# Designing a minibinder for a bacteriocin immunity protein

The target is a bacteriocin immunity protein from Enterococcaceae.

Target sequence: MLDQRERSAQKIIHDLFNDLEKSKDSSFKDIQDVLMKVYQKLDDPKIEQAPLVNRLVNYISFTAITKKLKFSSMQNEWIMELSTIGRKAGLNGVYRSDYGDKNQF

Starting binder sequence: GKKTLKELEKEEKKLKKGRKNSKEIISAIKELLEEAKNDPEDLKENFKFYAFNMYLQPNRIKFMEEELKKVKEEIKKAKEEQ

Structure prediction before any mutation:
Amino acid sequence: MLDQRERSAQKIIHDLFNDLEKSKDSSFKDIQDVLMKVYQKLDDPKIEQAPLVNRLVNYISFTAITKKLKFSSMQNEWIMELSTIGRKAGLNGVYRSDYGDKNQF
Amino acid sequence: GKKTLKELEKEEKKLKKGRKNSKEIISAIKELLEEAKNDPEDLKENFKFYAFNMYLQPNRIKFMEEELKKVKEEIKKAKEEQ
Repeated sequence: MLDQRERSAQKIIHDLFNDLEKSKDSSFKDIQDVLMKVYQKLDDPKIEQAPLVNRLVNYISFTAITKKLKFSSMQNEWIMELSTIGRKAGLNGVYRSDYGDKNQF
Repeated sequence: GKKTLKELEKEEKKLKKGRKNSKEIISAIKELLEEAKNDPEDLKENFKFYAFNMYLQPNRIKFMEEELKKVKEEIKKAKEEQ
């Protein structure tokens, strides 16, 4: 039975990337670069999805908040969906992830 | 597994960095919320994002401070054994 409310992390990342691209705002460049890298890594069935998506959400949060970048309501909904997927990594995975380091991707 | 002193010191450094990052996020959100008092569109679009992080980041700091206590004790014990 398909749960129509659950979306794949790749599809959410794709939608977020494309919507940020429409703005042509270079301040989102670093976030877009990381979105693309994670999108490509999720093609590998050997990679555990939840820890990678958790690190992605932490990077987005740190970068956006510290640089005062603003998201639309829809972009924020997509980020929260990714957060739900990433929380499946558990509290230790959520709290210990590296923030702000683009090179972890 | 039994961690070496070098691995423990690396872990300590990571925990301190993470704690600093969480404190930076909290400080920045407080500034963003103060600015948002005069920006209803920002609040409409971003309040959930700000609220989520105002919940998450203090809990992350508590976790990291507890883990730092453990790592610092392990470092002390490892140095005494040398």

All structures and outcomes here are computed predictions, untested by experiment.

## 1. Leu32Glu

How does binding shift, if at all, with Leu32Glu in the binder's first helix? It is predicted to shift downward. Leucine rests against the target's Ile65 and Lys68, while glutamate leaves both for a salt bridge with target Lys70. The new charge pair apparently cannot repay the lost packing. The parent sequence, our best design so far, stays as it is.

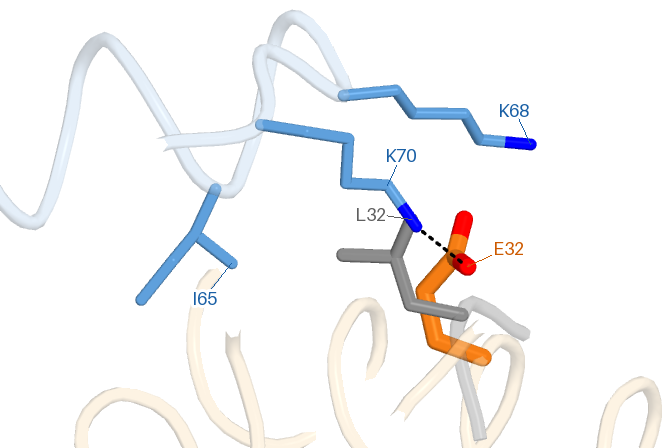
Leu32Glu, with the old side chain in gray, the new in orange, and target Ile65, Lys68 and Lys70 in blue. Only one of the repeated predictions is pictured each time, with dashes for its possible hydrogen bonds; a bond that most other predictions lack is treated as absent in the text.

## 2. Glu31Trp

Is Glu31Trp, one position earlier, an upgrade over the parent sequence? No, it is a predicted downgrade. Tryptophan lies against target Lys68, where glutamate makes a salt bridge, and the binder's Glu35 loses its bridge to that lysine too. A neutral ring seems a poor exchange for complementary charge.

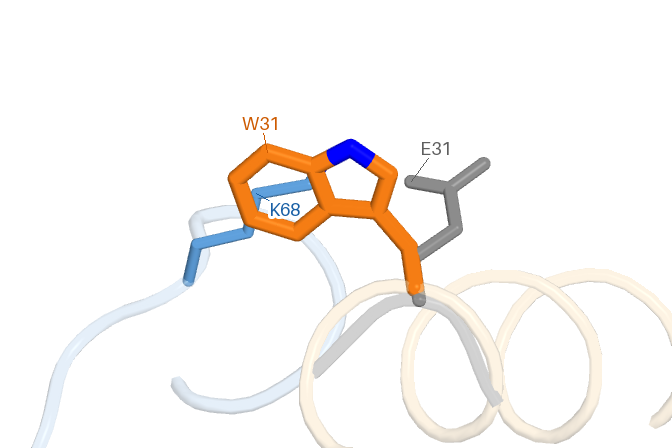
Glu31Trp beside target Lys68.

## 3. Ile25Ala

Is Ile25Ala harmful or helpful to the complex? Neither; the prediction is roughly neutral. From the first helix, isoleucine nestles against the target's Phe62, Ile65 and Tyr99, whereas alanine only grazes the first two. We might expect a price for removing so much nonpolar surface, and the contacts do not explain its absence.

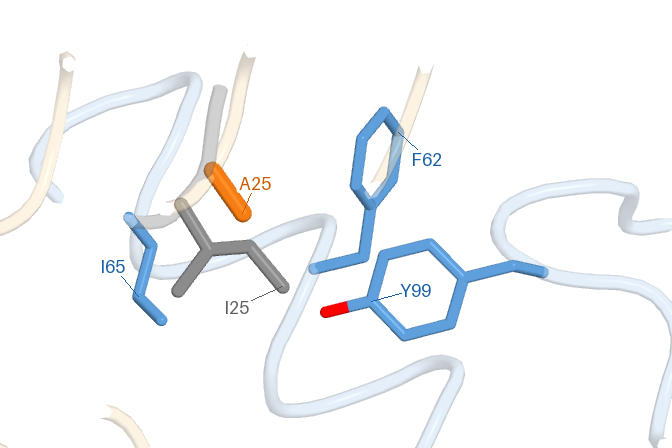
Ile25Ala with target Phe62, Ile65 and Tyr99.

## 4. Asn46Gln

Would the Asn46Gln mutant bind less well than the parent sequence? No, it is predicted to bind better. This second-helix asparagine hydrogen bonds to the target's Asn76 and the backbone of Phe71. Glutamine keeps both bonds and also leans on target Lys70. Nearby, binder Glu45 gains contact with target Ser73 and binder Phe49 with target Ile79, though binder Asp42 stops packing against Lys70. One extra methylene plausibly lets the same amide fit more comfortably. The swap is carried forward.

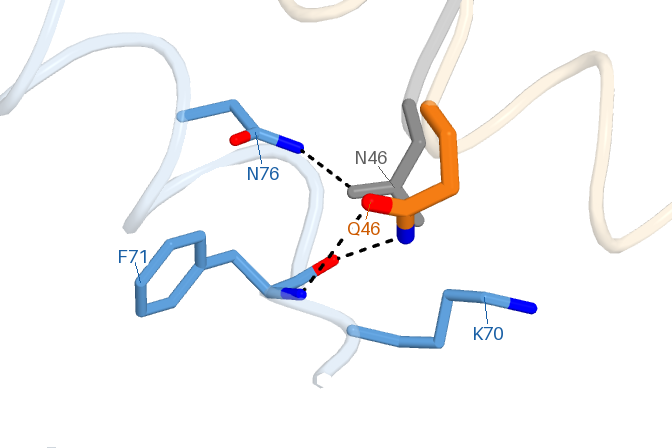
Asn46Gln with target Lys70, Phe71 and Asn76.

## 5. Phe63Leu

Should we expect Phe63Leu, farther along the second helix, to boost binding? No, expect a decline. Phenylalanine covers the target's Asn92, Tyr95 and Arg96, but leucine meets only Leu91. The binder's Arg60 also loses its hydrogen bonds to the target backbone. Both side chains are hydrophobic, so the ring's size and flatness may be what counts.

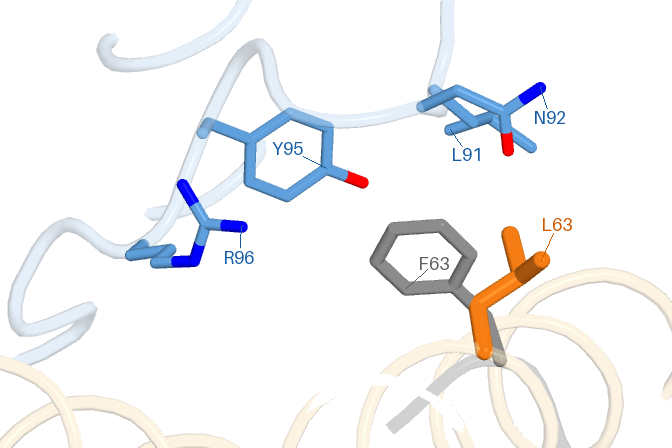
Phe63Leu with target Leu91, Asn92, Tyr95 and Arg96.

## 6. Phe49Tyr

What happens to binding when Phe49Tyr adds a hydroxyl to the second helix? Predicted binding falls steeply. Phenylalanine sits among the target's Ser61, Ala64, Ile65, Phe71, Asn76 and Ile79. Tyrosine gains a hydrogen bond to Ser61 but loses Ala64, Phe71 and Ile79. This largely nonpolar pocket probably cannot take the hydroxyl without displacing the ring.

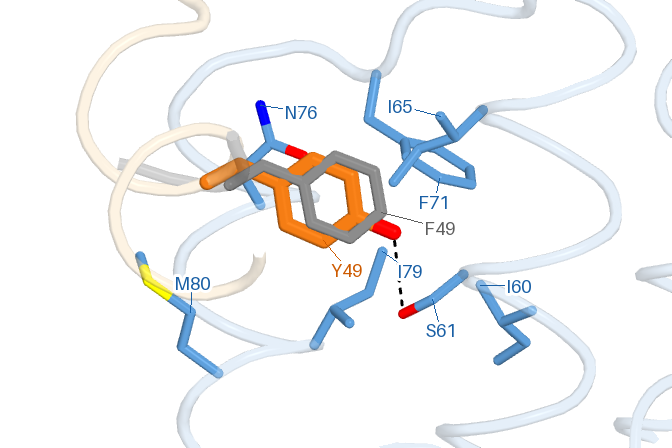
Phe49Tyr among target residues including Ser61, Ile65, Phe71, Asn76 and Ile79.

## 7. Asn21Ser

Does Asn21Ser improve on the parent sequence? No, it is modelled as a sideways move. Either small polar residue on the first helix touches target Phe62, and no other contacts change. The amide appears to offer little here that serine cannot supply.

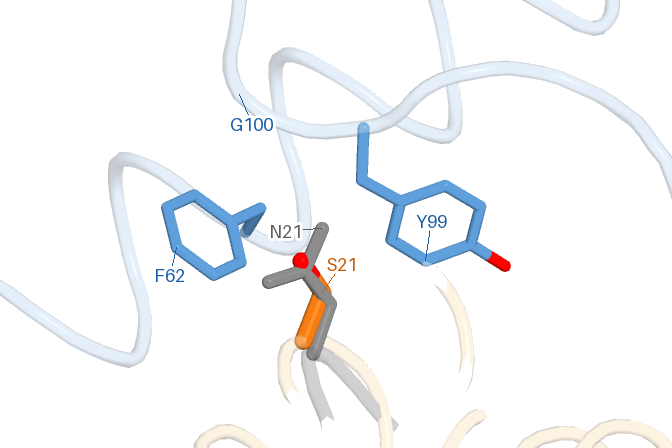
Asn21Ser near target Phe62, Tyr99 and Gly100.

## 8. Gln46Trp

Does Gln46Trp help the complex or harm it? The predicted harm is large. Tryptophan spreads over the target's Ala64, Ile65, Leu69 and Lys70, but gives up glutamine's hydrogen bonds to Asn76 and the Phe71 backbone. Asparagine makes those bonds too, which suggests that this site values a well-placed amide above sheer surface.

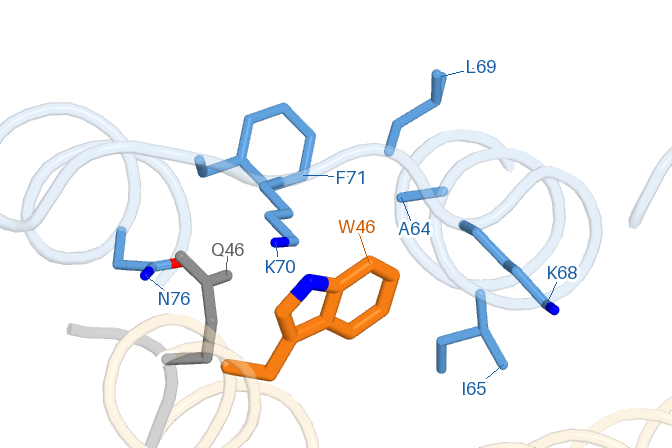
Gln46Trp with target residues including Ala64, Ile65, Leu69, Lys70, Phe71 and Asn76.

## 9. Ile29Ala

Would the Ile29Ala mutant hold the target less well than the parent sequence? Yes, far less well, by prediction. This first-helix isoleucine presses on target Ile65, which alanine scarcely reaches. Among other shifts, binder Glu45 loses target Ser72 and Ser73, and binder Lys3 approaches the like-charged target Arg96. The short side chain probably leaves a gap in the hydrophobic packing. Notice how differently the same swap fares at position 25.

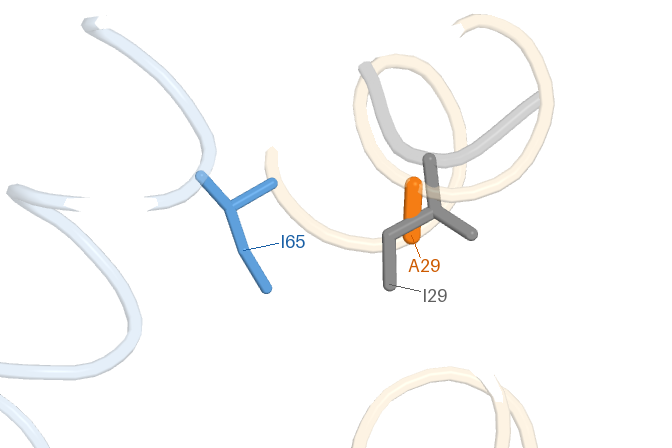
Ile29Ala beside target Ile65.

## 10. Asn59Arg

Is a boost in binding likely from Asn59Arg? Yes, a boost is predicted. From the second helix, asparagine only brushes target Tyr95, while arginine lies against it. A long side chain ending in a flat, positive group suits an aromatic ring, which may explain the gain even as binder Glu45 loses target Ser72 and Ser73. This swap joins Asn46Gln in the parent sequence.

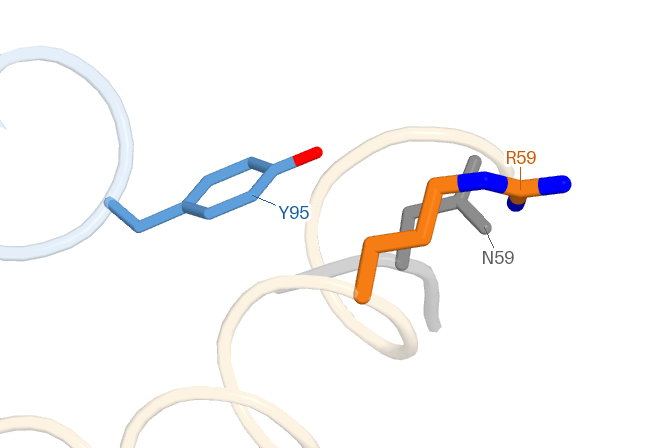
Asn59Arg beside target Tyr95.

## 11. Glu24Trp

Which way, if either, does Glu24Trp move binding? Sharply downward, in the prediction. Glutamate on the first helix touches target Phe62, and tryptophan reaches Thr66 as well. Elsewhere, however, binder Glu11 loses its salt bridge to target Arg96, binder Leu56 leaves target Tyr95, and binder Gln57 loses its hydrogen bond to target Tyr99. The bulky ring may change how the whole binder sits.

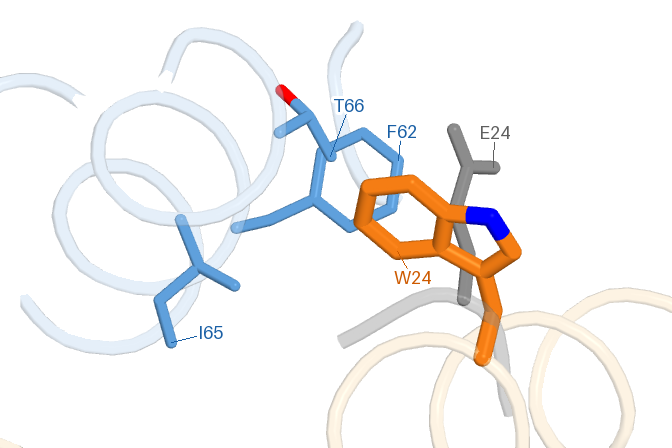
Glu24Trp with target Phe62, Ile65 and Thr66.

## 12. Arg60Lys

Is Arg60Lys, in the second helix, a step up from the parent sequence? No, it is a predicted step sideways. Arginine hydrogen bonds to the backbone of target Tyr95 and Ser97, and lysine trades those bonds for one to target Asn58. Both lie along the target's Tyr95 and Tyr99 and hydrogen bond to the latter. A long, positive side chain seems sufficient, and arginine stays.

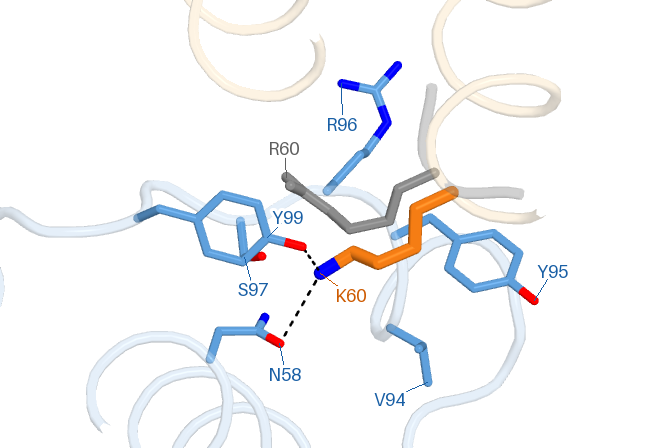
Arg60Lys with target residues including Asn58, Tyr95, Ser97 and Tyr99.

## 13. Glu31Lys

Is the charge reversal Glu31Lys helpful or harmful? It is computed to be harmful. The salt bridge to target Lys68 disappears, and the new lysine finds no lasting partner on the target. No other contacts change, so this mutant, together with Glu31Trp, points to the value of a negative charge here.

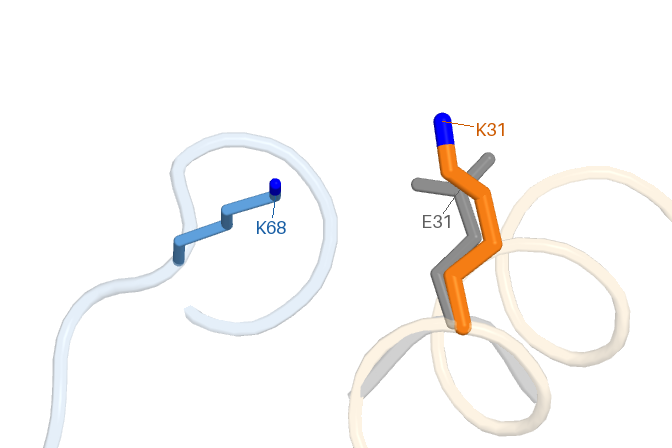
Glu31Lys beside target Lys68.

## 14. Leu15Ala

Would Leu15Ala weaken binding relative to the parent sequence? No, this mutant is expected to bind about as well. Leucine on the first helix only skims target Arg96, and alanine makes no consistent contact. The binder's Glu11 also loses its salt bridge to Arg96, suggesting that neither contact bears much load.

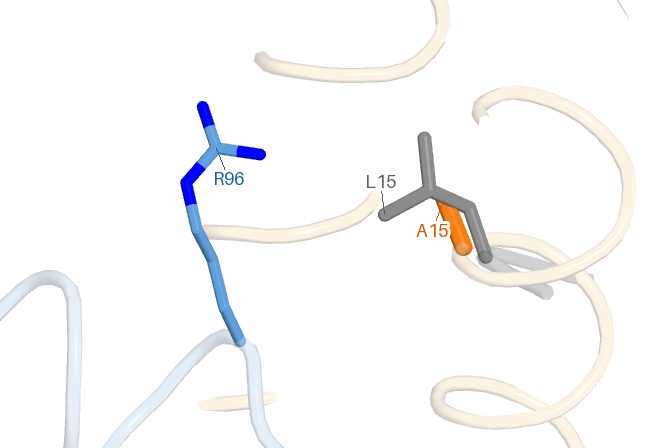
Leu15Ala near target Arg96.

## 15. Phe63Tyr

Should we anticipate tighter binding from Phe63Tyr? No, expect essentially no change. Tyrosine rests on the target's Tyr95 and Arg96 just as phenylalanine does, although binder Glu11 and Glu67 lose their salt bridges to Arg96. Unlike the pocket around binder position 49, this site apparently has room for a hydroxyl.

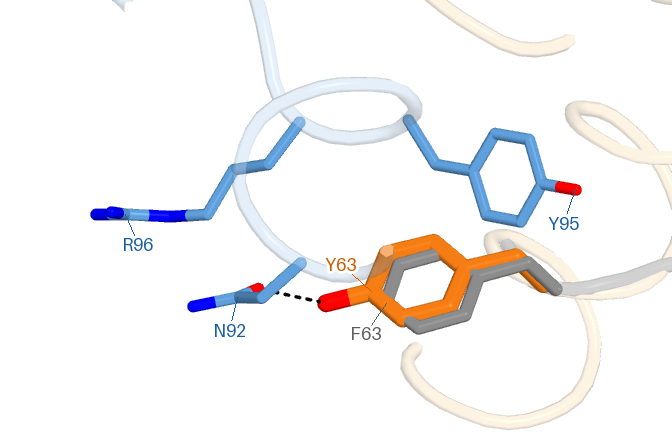
Phe63Tyr with target Asn92, Tyr95 and Arg96.

## 16. Phe63Val

How does binding respond to Phe63Val at the same position? Modelled binding shifts downward. Valine keeps target Tyr95 but loses Arg96. Binder Leu56 also comes away from Tyr95, and binder Arg60 loses its bonds to the target backbone. With leucine and valine both worse and tyrosine tolerated, we can infer a preference for an aromatic ring.

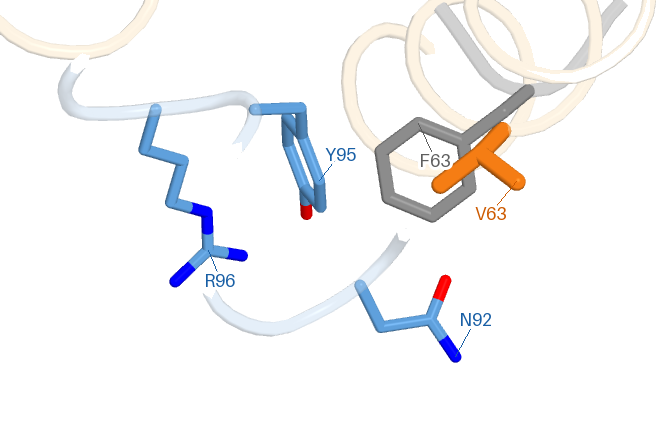
Phe63Val with target Asn92, Tyr95 and Arg96.

## 17. Leu32Phe

Does Leu32Phe upgrade the parent sequence? No, the prediction is a downgrade. Leucine sits against target Lys68, while phenylalanine meets Lys70 instead. Binder Asp42 and Glu45 gain contacts, but binder Phe49 loses target Ala64. Glutamate at position 32 also switches to Lys70 and fares worse, so leucine's particular fit against Lys68 seems to matter.

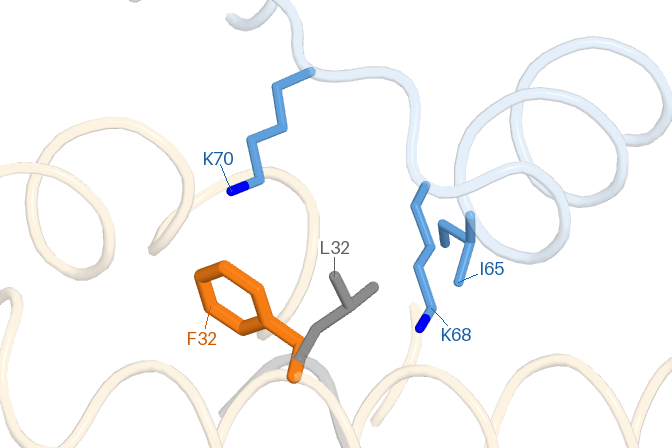
Leu32Phe with target Ile65, Lys68 and Lys70.

## 18. Leu15Arg

Is Leu15Arg good or bad for the complex? Neither; it is predicted to be about neutral. Leucine's glancing contact gives way to a positive charge near target Arg96. Binder Glu11 loses its bridge to that residue, while binder Met64 settles against it. Since alanine is tolerated too, position 15 is probably peripheral, where water can soften the repulsion.

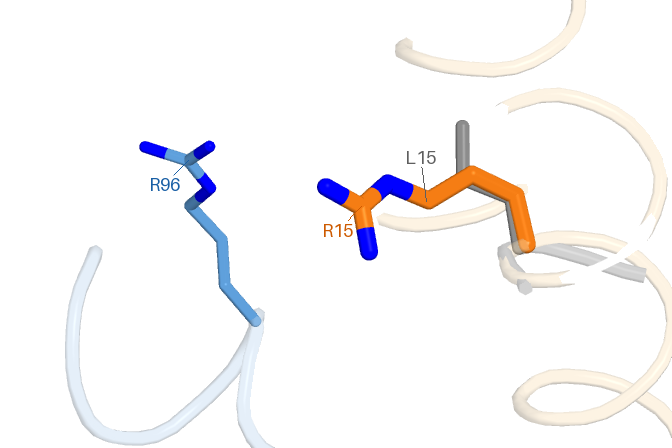
Leu15Arg near target Arg96.

## 19. Ser22Met

Would the Ser22Met mutant bind less well than the parent sequence? Yes, weaker binding is predicted. Serine on the first helix hardly meets target Tyr99, while methionine fits against it. Binder Arg60 and Phe63 find new partners, but binder Phe52, Asn53 and Leu56 lose contacts with target Val57, Ser61 and Tyr95, respectively. Added bulk on one helix may unsettle the other.

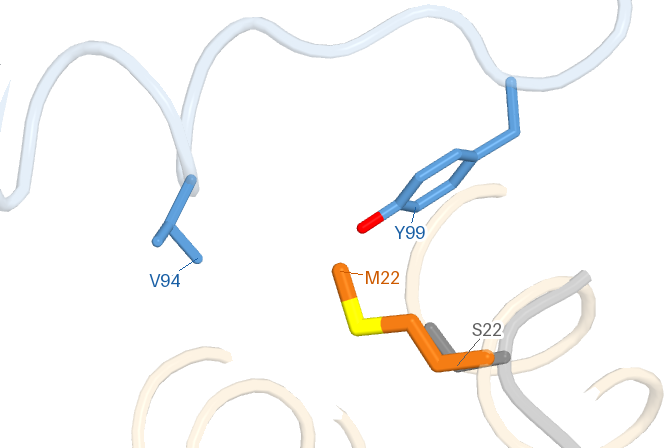
Ser22Met with target Val94 and Tyr99.

## What does this target want from a binder?

The best design overall carries Asn46Gln and Asn59Arg. It is predicted to bind far better than the starting design, and its interface is modelled with confidence.

Final binder sequence: GKKTLKELEKEEKKLKKGRKNSKEIISAIKELLEEAKNDPEDLKEQFKFYAFNMYLQPRRIKFMEEELKKVKEEIKKAKEEQ

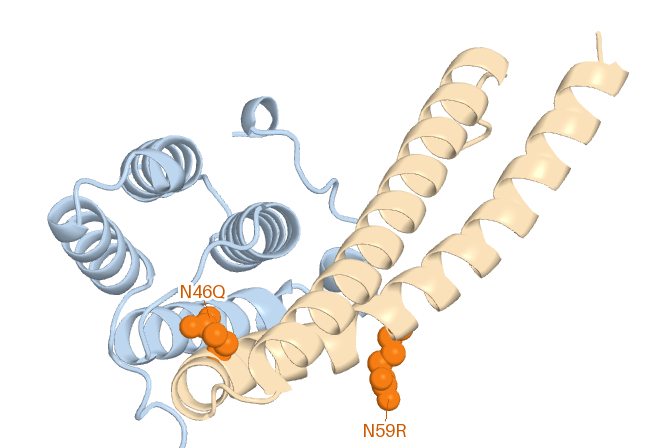
The final complex, with the target in pale blue, the binder in pale orange, and the Asn46Gln and Asn59Arg side chains as orange spheres.

The predictions favor a closely fitted hydrophobic center, with binder Phe49 in the pocket lined by target Ala64, Ile65, Phe71 and Ile79, and binder Ile29 against Ile65. Beside it, they favor an amide at binder position 46, preferably glutamine, to hydrogen bond with target Asn76 and the Phe71 backbone. Target Lys68 is best served by a negative charge at binder position 31 and leucine at 32.

Around the target's Tyr95, Arg96 and Tyr99, the predictions favor a binder with arginine at 59, arginine or lysine at 60, and phenylalanine or tyrosine at 63. Binder positions 15, 21 and 25 tolerate the swaps tried, without benefit.

The changes to avoid, by these predictions, are a hydroxyl on the ring at 49, trimming 29 to alanine, and losing the amide at 46, the acid at 31 or the ring at 63. Extra bulk at 22, 24 or 32 is also disfavored: each larger side chain gains a contact of its own while others are lost, so judge a swap by what happens across the whole interface.